Biochemist: Which surface does the binder cover? The target is the phosphatase-like domain of a beta-lactamase hydrolase-like protein from a Nitrospinota bacterium.

Target sequence: MEYFELAENLVFGRQPGRKDMQTLADQGIRTLVNVRMADEEEPELPPDAEREAAHELGMNFVHIPVNAANISDELSGEIHQKLSEARKDGPVYVH

Starting minibinder: MSEARKEVVKILLREAGIPEEEITDELVDAVLEAETKGSKKEIIEEFSKQIKSPKFSEIVEKFKEENQ

Here is the predicted structure of the unmutated complex.
Amino acid sequence: MEYFELAENLVFGRQPGRKDMQTLADQGIRTLVNVRMADEEEPELPPDAEREAAHELGMNFVHIPVNAANISDELSGEIHQKLSEARKDGPVYVH
Amino acid sequence: MSEARKEVVKILLREAGIPEEEITDELVDAVLEAETKGSKKEIIEEFSKQIKSPKFSEIVEKFKEENQ
């Protein structure tokens, strides 16, 4: 799975499918952070299914939906807090 | 939709320690393009010419090592 490492334990990439999630787990990803809206038109897993697949593979899962209507200083702070906490546990993959 | 993802990228770059003055629209767009295309080579090479941050130079060096 190709992805862009922005910093130690902080990776940004495309929405993973089920096979991609196995690959991410094998690569050592500890936490998946989904910032997509649950109703986005994507061919991959919905957030509930992604959460279940992540847990089956031993990864933590965080869902913080972001769109133009809800972006704020408060939401930005929540994202920062979650990323900082998760990065202490190991590699974080954000999509 | 594109605007939301640009804001997310800015948050991630700040988390990575990139100085605010270096978080330009060009950098944000290139990070999004790398995510979309799945190929980092051309995008990383272009960024290494534009970004002076030691932190970003470290990222570029890791990318080059991974793709040898």

Structural biologist: Its first two helices cover the target's strand residues F4, L6, F12 and V94, reaching loop residues R14 and R36 and the helix bearing H80. Nothing here is measured: structures and binding effects are all computed.

Biochemist: Does the binder gain anything from V31M+K40V+F56V?

Structural biologist: No predicted benefit, no harm. In helix 2, M31 keeps the target's F4 and F12 and adds L6. Loop residue V40 hydrogen-bonds through its backbone to the target's E2, while V56 loses a marginal contact. The starting design remains the parent.

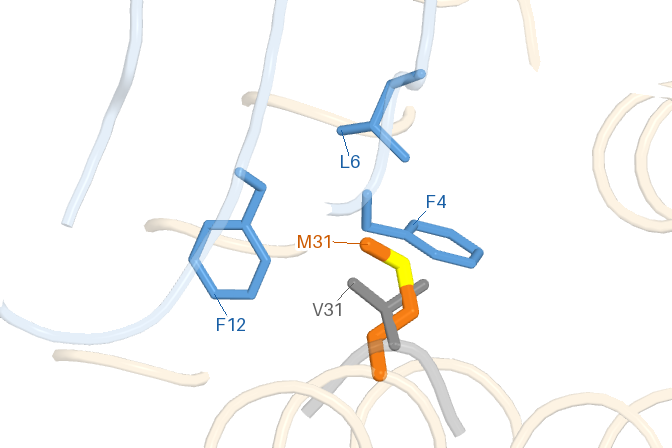
V31M beside the target's F4, L6 and F12, with the old side chain gray, the new orange and target residues blue. Each close-up shows one of several predicted models, with close polar atoms joined by dashes; a bond that most other predictions lack is treated as absent in the text.

Biochemist: Would E7I+I11T make a stronger or weaker binder?

Structural biologist: Neither; predicted binding is comparable. Along helix 1, I7 adds the target's A68 to I71, while the smaller T11 keeps I79 but loses S76, perhaps an even trade.

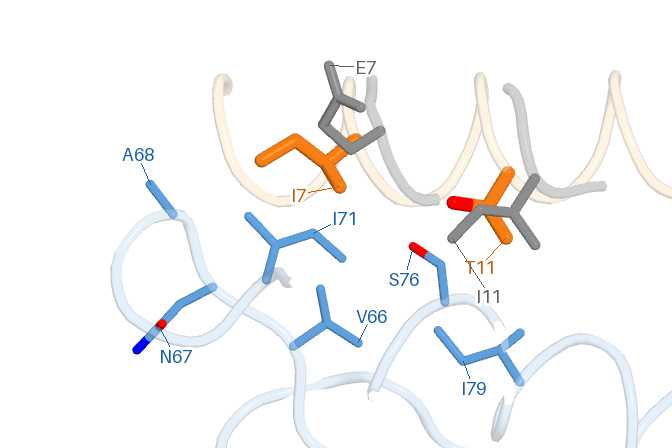
E7I+I11T near the target's A68, I71, S76 and I79.

Biochemist: True or false: L13F+V31I favors binding.

Structural biologist: False; it is predicted to be unaffected. F13 rests against the target's L6, which leucine only grazed, but I31 holds F12 and gives up F4.

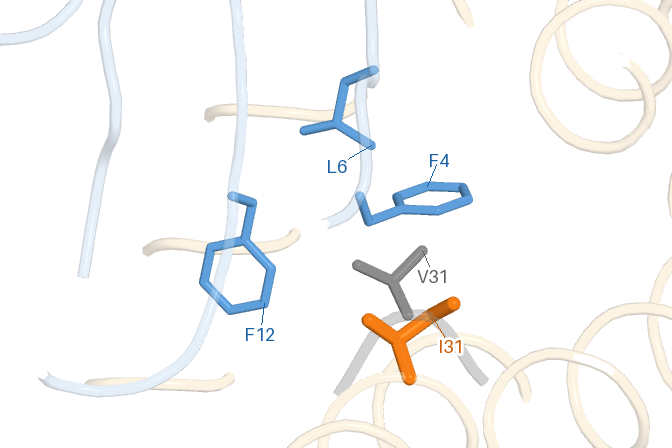
V31I with the target's F4, L6 and F12.

Biochemist: Any benefit from K55F+F56Y?

Structural biologist: Neither benefit nor harm is expected. These helix 4 positions only skim the target's A7 and F4 in the parent, and neither new ring finds a lasting partner.

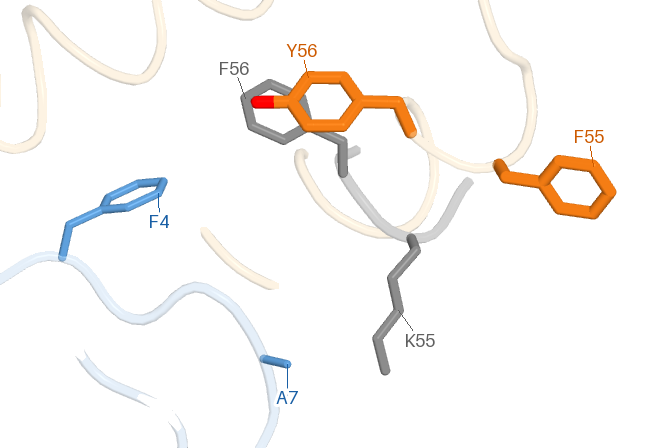
K55F+F56Y near the target's F4 and A7.

Biochemist: Stronger or weaker with L12A+E35R+K55M?

Structural biologist: Weaker, by prediction, and the variant has no reliable docked position to inspect. The parent's L12 nestles against the target's L6, F12 and V94, and its E35 pairs with the target's R36. Shrinking the first and reversing the second's charge could each hurt.

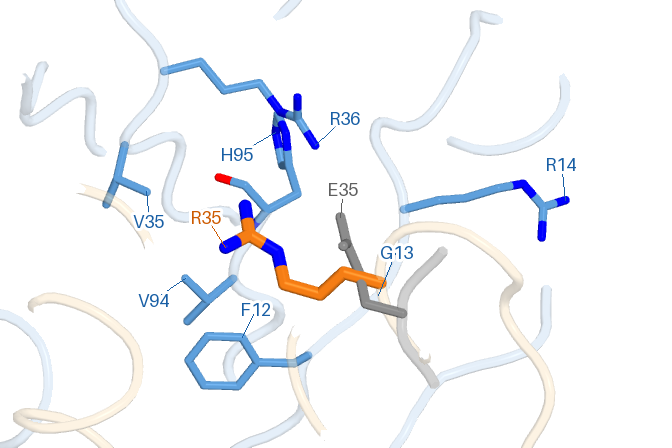
E35R near the target's F12, G13, R14 and R36.

Biochemist: True or false: S1M's reverse, M1S, taken together as M1S+V31M+E35V, favors binding.

Structural biologist: True, by a large predicted margin, and this becomes the parent. The binder's V35 gives up a salt bridge to the target's R36 and lies against F4 and G13. M31 touches F4, and S1's backbone hydrogen-bonds to the target's E40. Nonpolar cover for F4 may outweigh the lost charge pair, though no mutation is isolated.

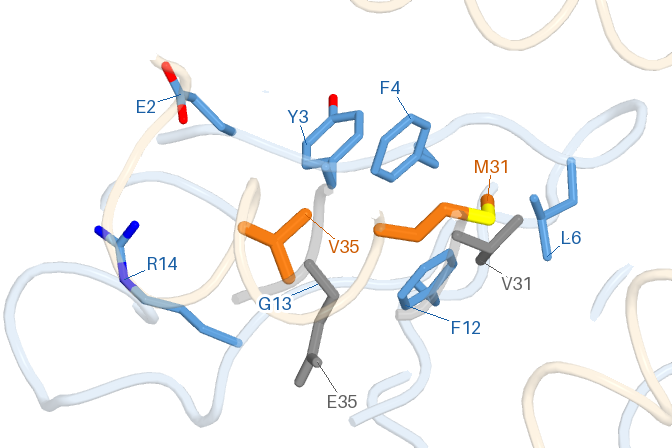
V31M+E35V with the target's F4, F12 and G13.

Biochemist: Does M31W bring any benefit?

Structural biologist: None; it is a large predicted liability. Tryptophan adds the target's L6, but the binder's A34 and V35 both lose the target's F4. The bulky ring probably props helix 2 away.

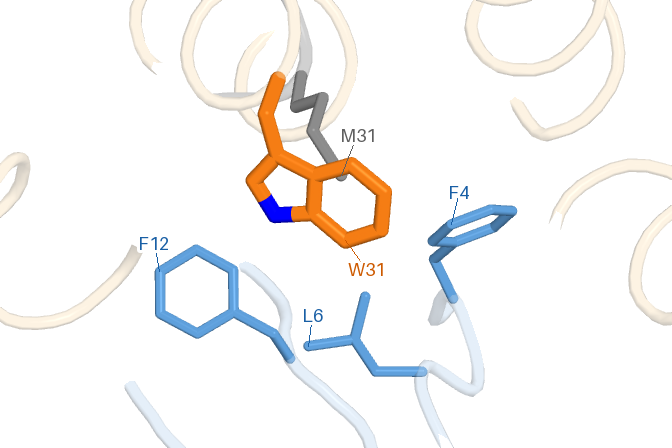
M31W against the target's F4, L6 and F12.

Biochemist: Would you call S1R+L12I stronger or weaker?

Structural biologist: Much weaker, as modelled. R1 loses the hydrogen bond to the target's E40. I12 keeps L6 and V94 and adds L10, yet the binder's I59 and F63 lose the target's F4 and Y3. Isoleucine's branching may seat helix 1 differently, but either mutation could be responsible.

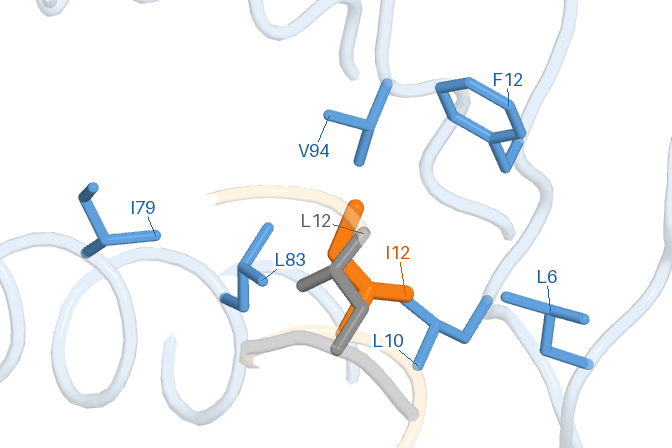
L12I among the target's L6, L10 and V94.

Biochemist: True or false: V35Q favors binding.

Structural biologist: False; it is predicted to disfavor it. Glutamine keeps the target's F4 and G13 and even hydrogen-bonds to the backbone of F12, but the binder's A34 loses F4. A compact nonpolar side chain seems to fit better.

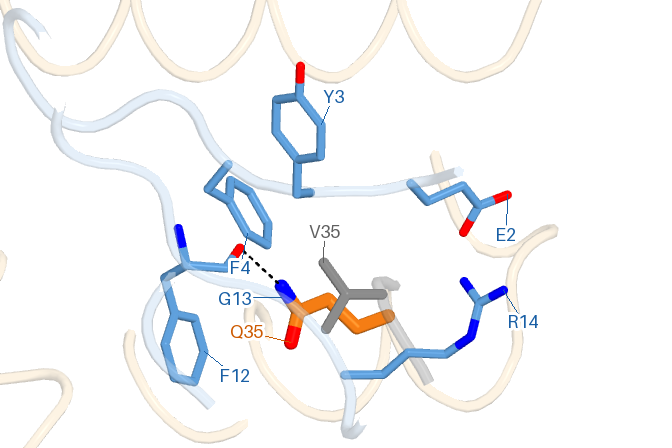
V35Q beside the target's F4, F12 and G13.

Biochemist: Anything to gain from R5F+E66R?

Structural biologist: Yes, a predicted benefit, and both mutations join the parent. In helix 1, R5 pairs with the target's E40 but sits near the like-charged R36. F5 instead settles against the target's V35, V94 and H95. In helix 4, R66 reaches the target's Y3 and forms a salt bridge with E5, where glutamate had no steady partner. Either could contribute.

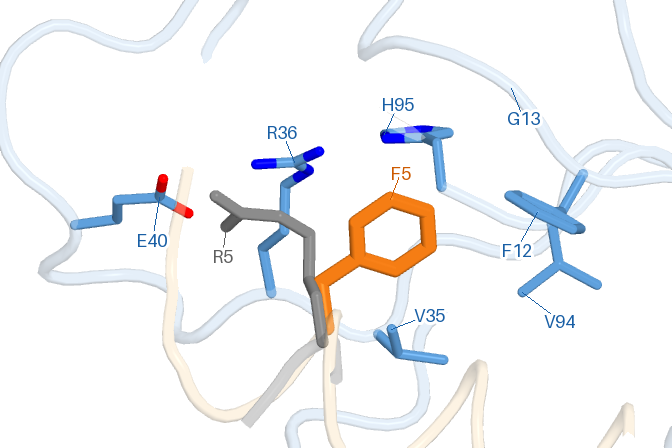
R5F near the target's V35, R36, E40, V94 and H95.

Biochemist: Is I11V+L13V stronger or weaker?

Structural biologist: Weaker in the prediction. V11 touches the target's S76 and V13 retains L6, but the binder's E7 loses the target's I71, and R66 loses its salt bridge. Shorter side chains may loosen the fit; the local contacts don't settle it.

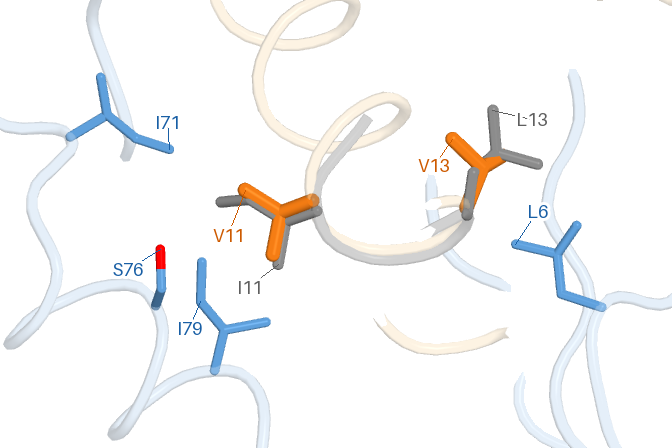
I11V+L13V near the target's L6, I71, S76 and I79.

Biochemist: True or false: M31Y+I59H favors binding.

Structural biologist: False; computed binding is far worse. Y31 trades the target's F4 and F12 for L6, the more polar H59 abandons F4 and L6, and the binder shifts. As with tryptophan, a large ring at 31 accompanies lost cover on F4.

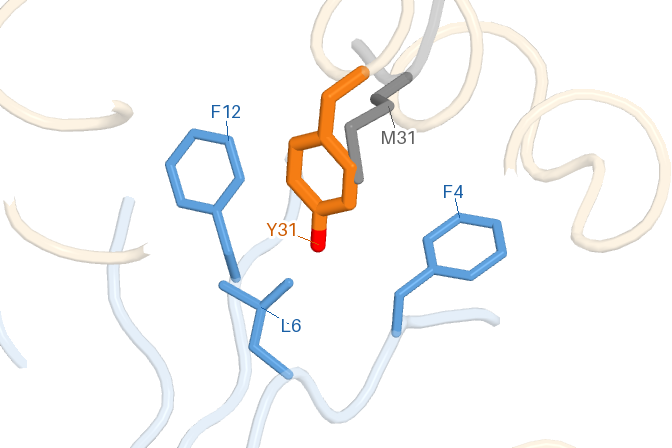
M31Y with the target's F4, L6 and F12.

Biochemist: Any benefit from A16G+A34L?

Structural biologist: None; the pair is a predicted liability. G16 only brushes the target's L6, where alanine sat snugly. L34 still meets F4, but the binder's L32 and V35 lose contacts, suggesting crowding. Glycine could also destabilize helix 1.

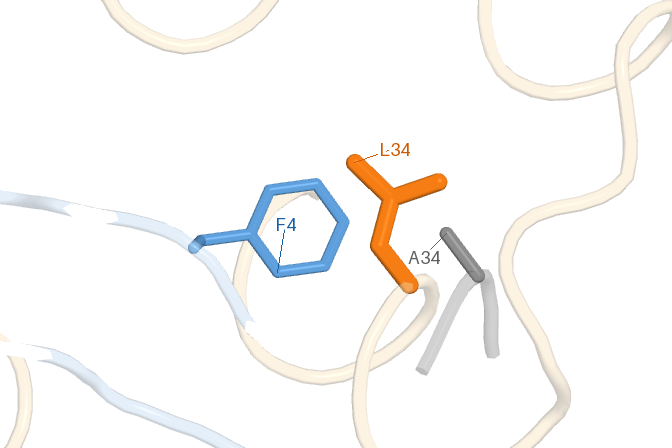
A34L against the target's F4.

Biochemist: What about L27V, stronger or weaker?

Structural biologist: Stronger, by prediction, so it is carried forward. Neither residue at this helix 2 position steadily touches the target, but the binder's F47 now meets the target's F4. The effect is presumably indirect, perhaps through how the helices fit together.

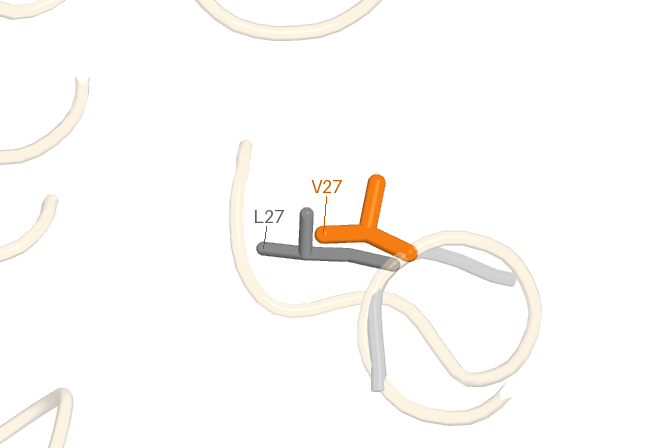
L27V, with no target residue close enough to draw.

Biochemist: True or false: F5M+F63I favors binding.

Structural biologist: False; a large loss is predicted. M5 keeps the target's F12 and touches its V35 but leaves V94 and H95. I63 keeps F4 but leaves E2 and Y3. Both sites may need a ring's broad face.

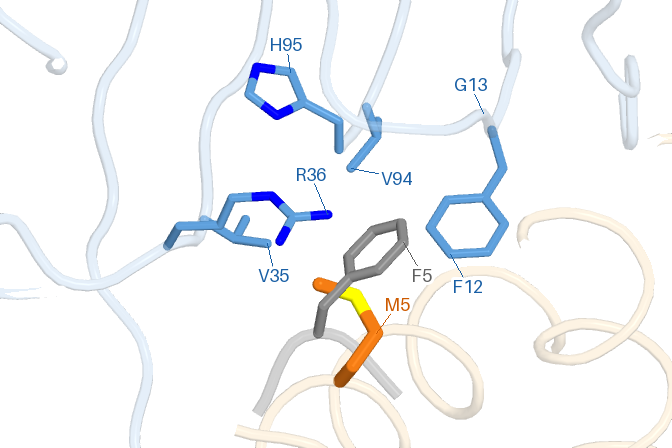
F5M near the target's F12, V35, V94 and H95.

Biochemist: Does S1M+F47L+F63Y offer any benefit?

Structural biologist: No predicted benefit, no harm. Y63 preserves the ring's contacts with the target's E2, Y3 and F4, adding a hydrogen bond to E2. L47 still meets F4, and position 1 loses only a fleeting contact.

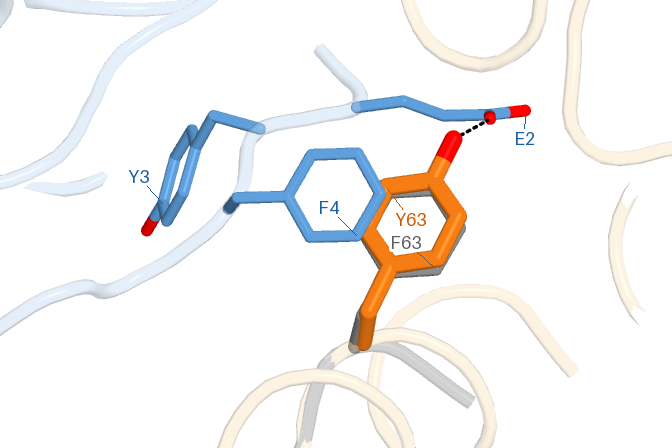
F63Y beside the target's E2, Y3 and F4.

Biochemist: Stronger or weaker with F5R+A34G+V35E?

Structural biologist: Far weaker, as computed. R5 gives up the ring's contacts and sits by the target's positive R36 again. G34 and E35 both release the target's F4, and E35's restored salt bridge to R36 apparently cannot compensate.

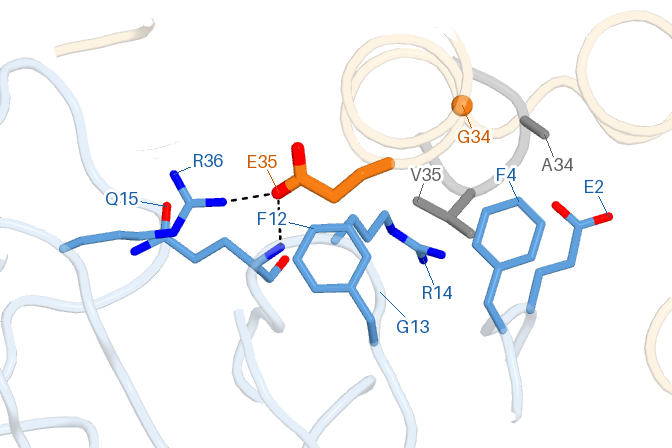
A34G+V35E near the target's F4, F12, R14 and R36.

Biochemist: Which design comes out best?

Structural biologist: The one carrying M1S+R5F+L27V+V31M+E35V+E66R. It has a confidently modelled interface and is predicted to bind far better than the start.

Final sequence: SSEAFKEVVKILLREAGIPEEEITDEVVDAMLEAVTKGSKKEIIEEFSKQIKSPKFSEIVEKFKERNQ

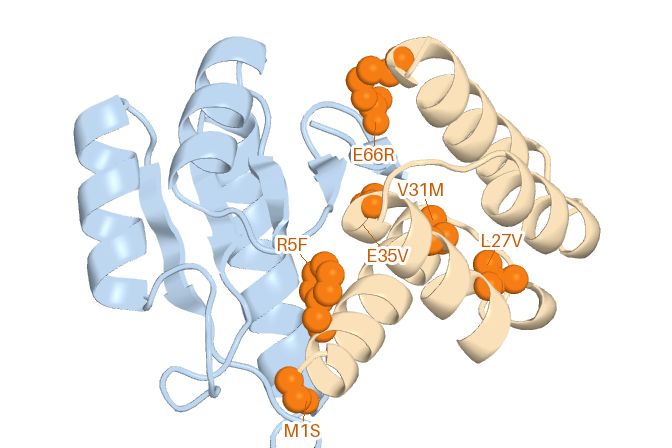
The final complex, with the target pale blue, the binder pale orange and side chains that differ from the start as orange spheres.

Biochemist: So what does this target want from a binder?

Structural biologist: The predictions favor close-fitting nonpolar cover on its strands. The binder's M31, A34, V35, F47, I59 and F63 surround the target's F4. Helix 1 lays F5 against the target's F12, V94 and H95, and L12 against L6, L83 and V94. At the edges, the binder's E15 hydrogen-bonds to the target's H80, and K62 pairs with the target's E5.

On the binder, they favor rings at 5 and 63, leucine at 12, a medium aliphatic side chain at 31, alanine at 16 and 34, and valine at 27 and 35. They disfavor bulky rings at 31, long polar or charged residues at 35, histidine at 59 and arginine beside the target's R36. Only M31W, V35Q and L27V appear alone, so the other preferences are less certain.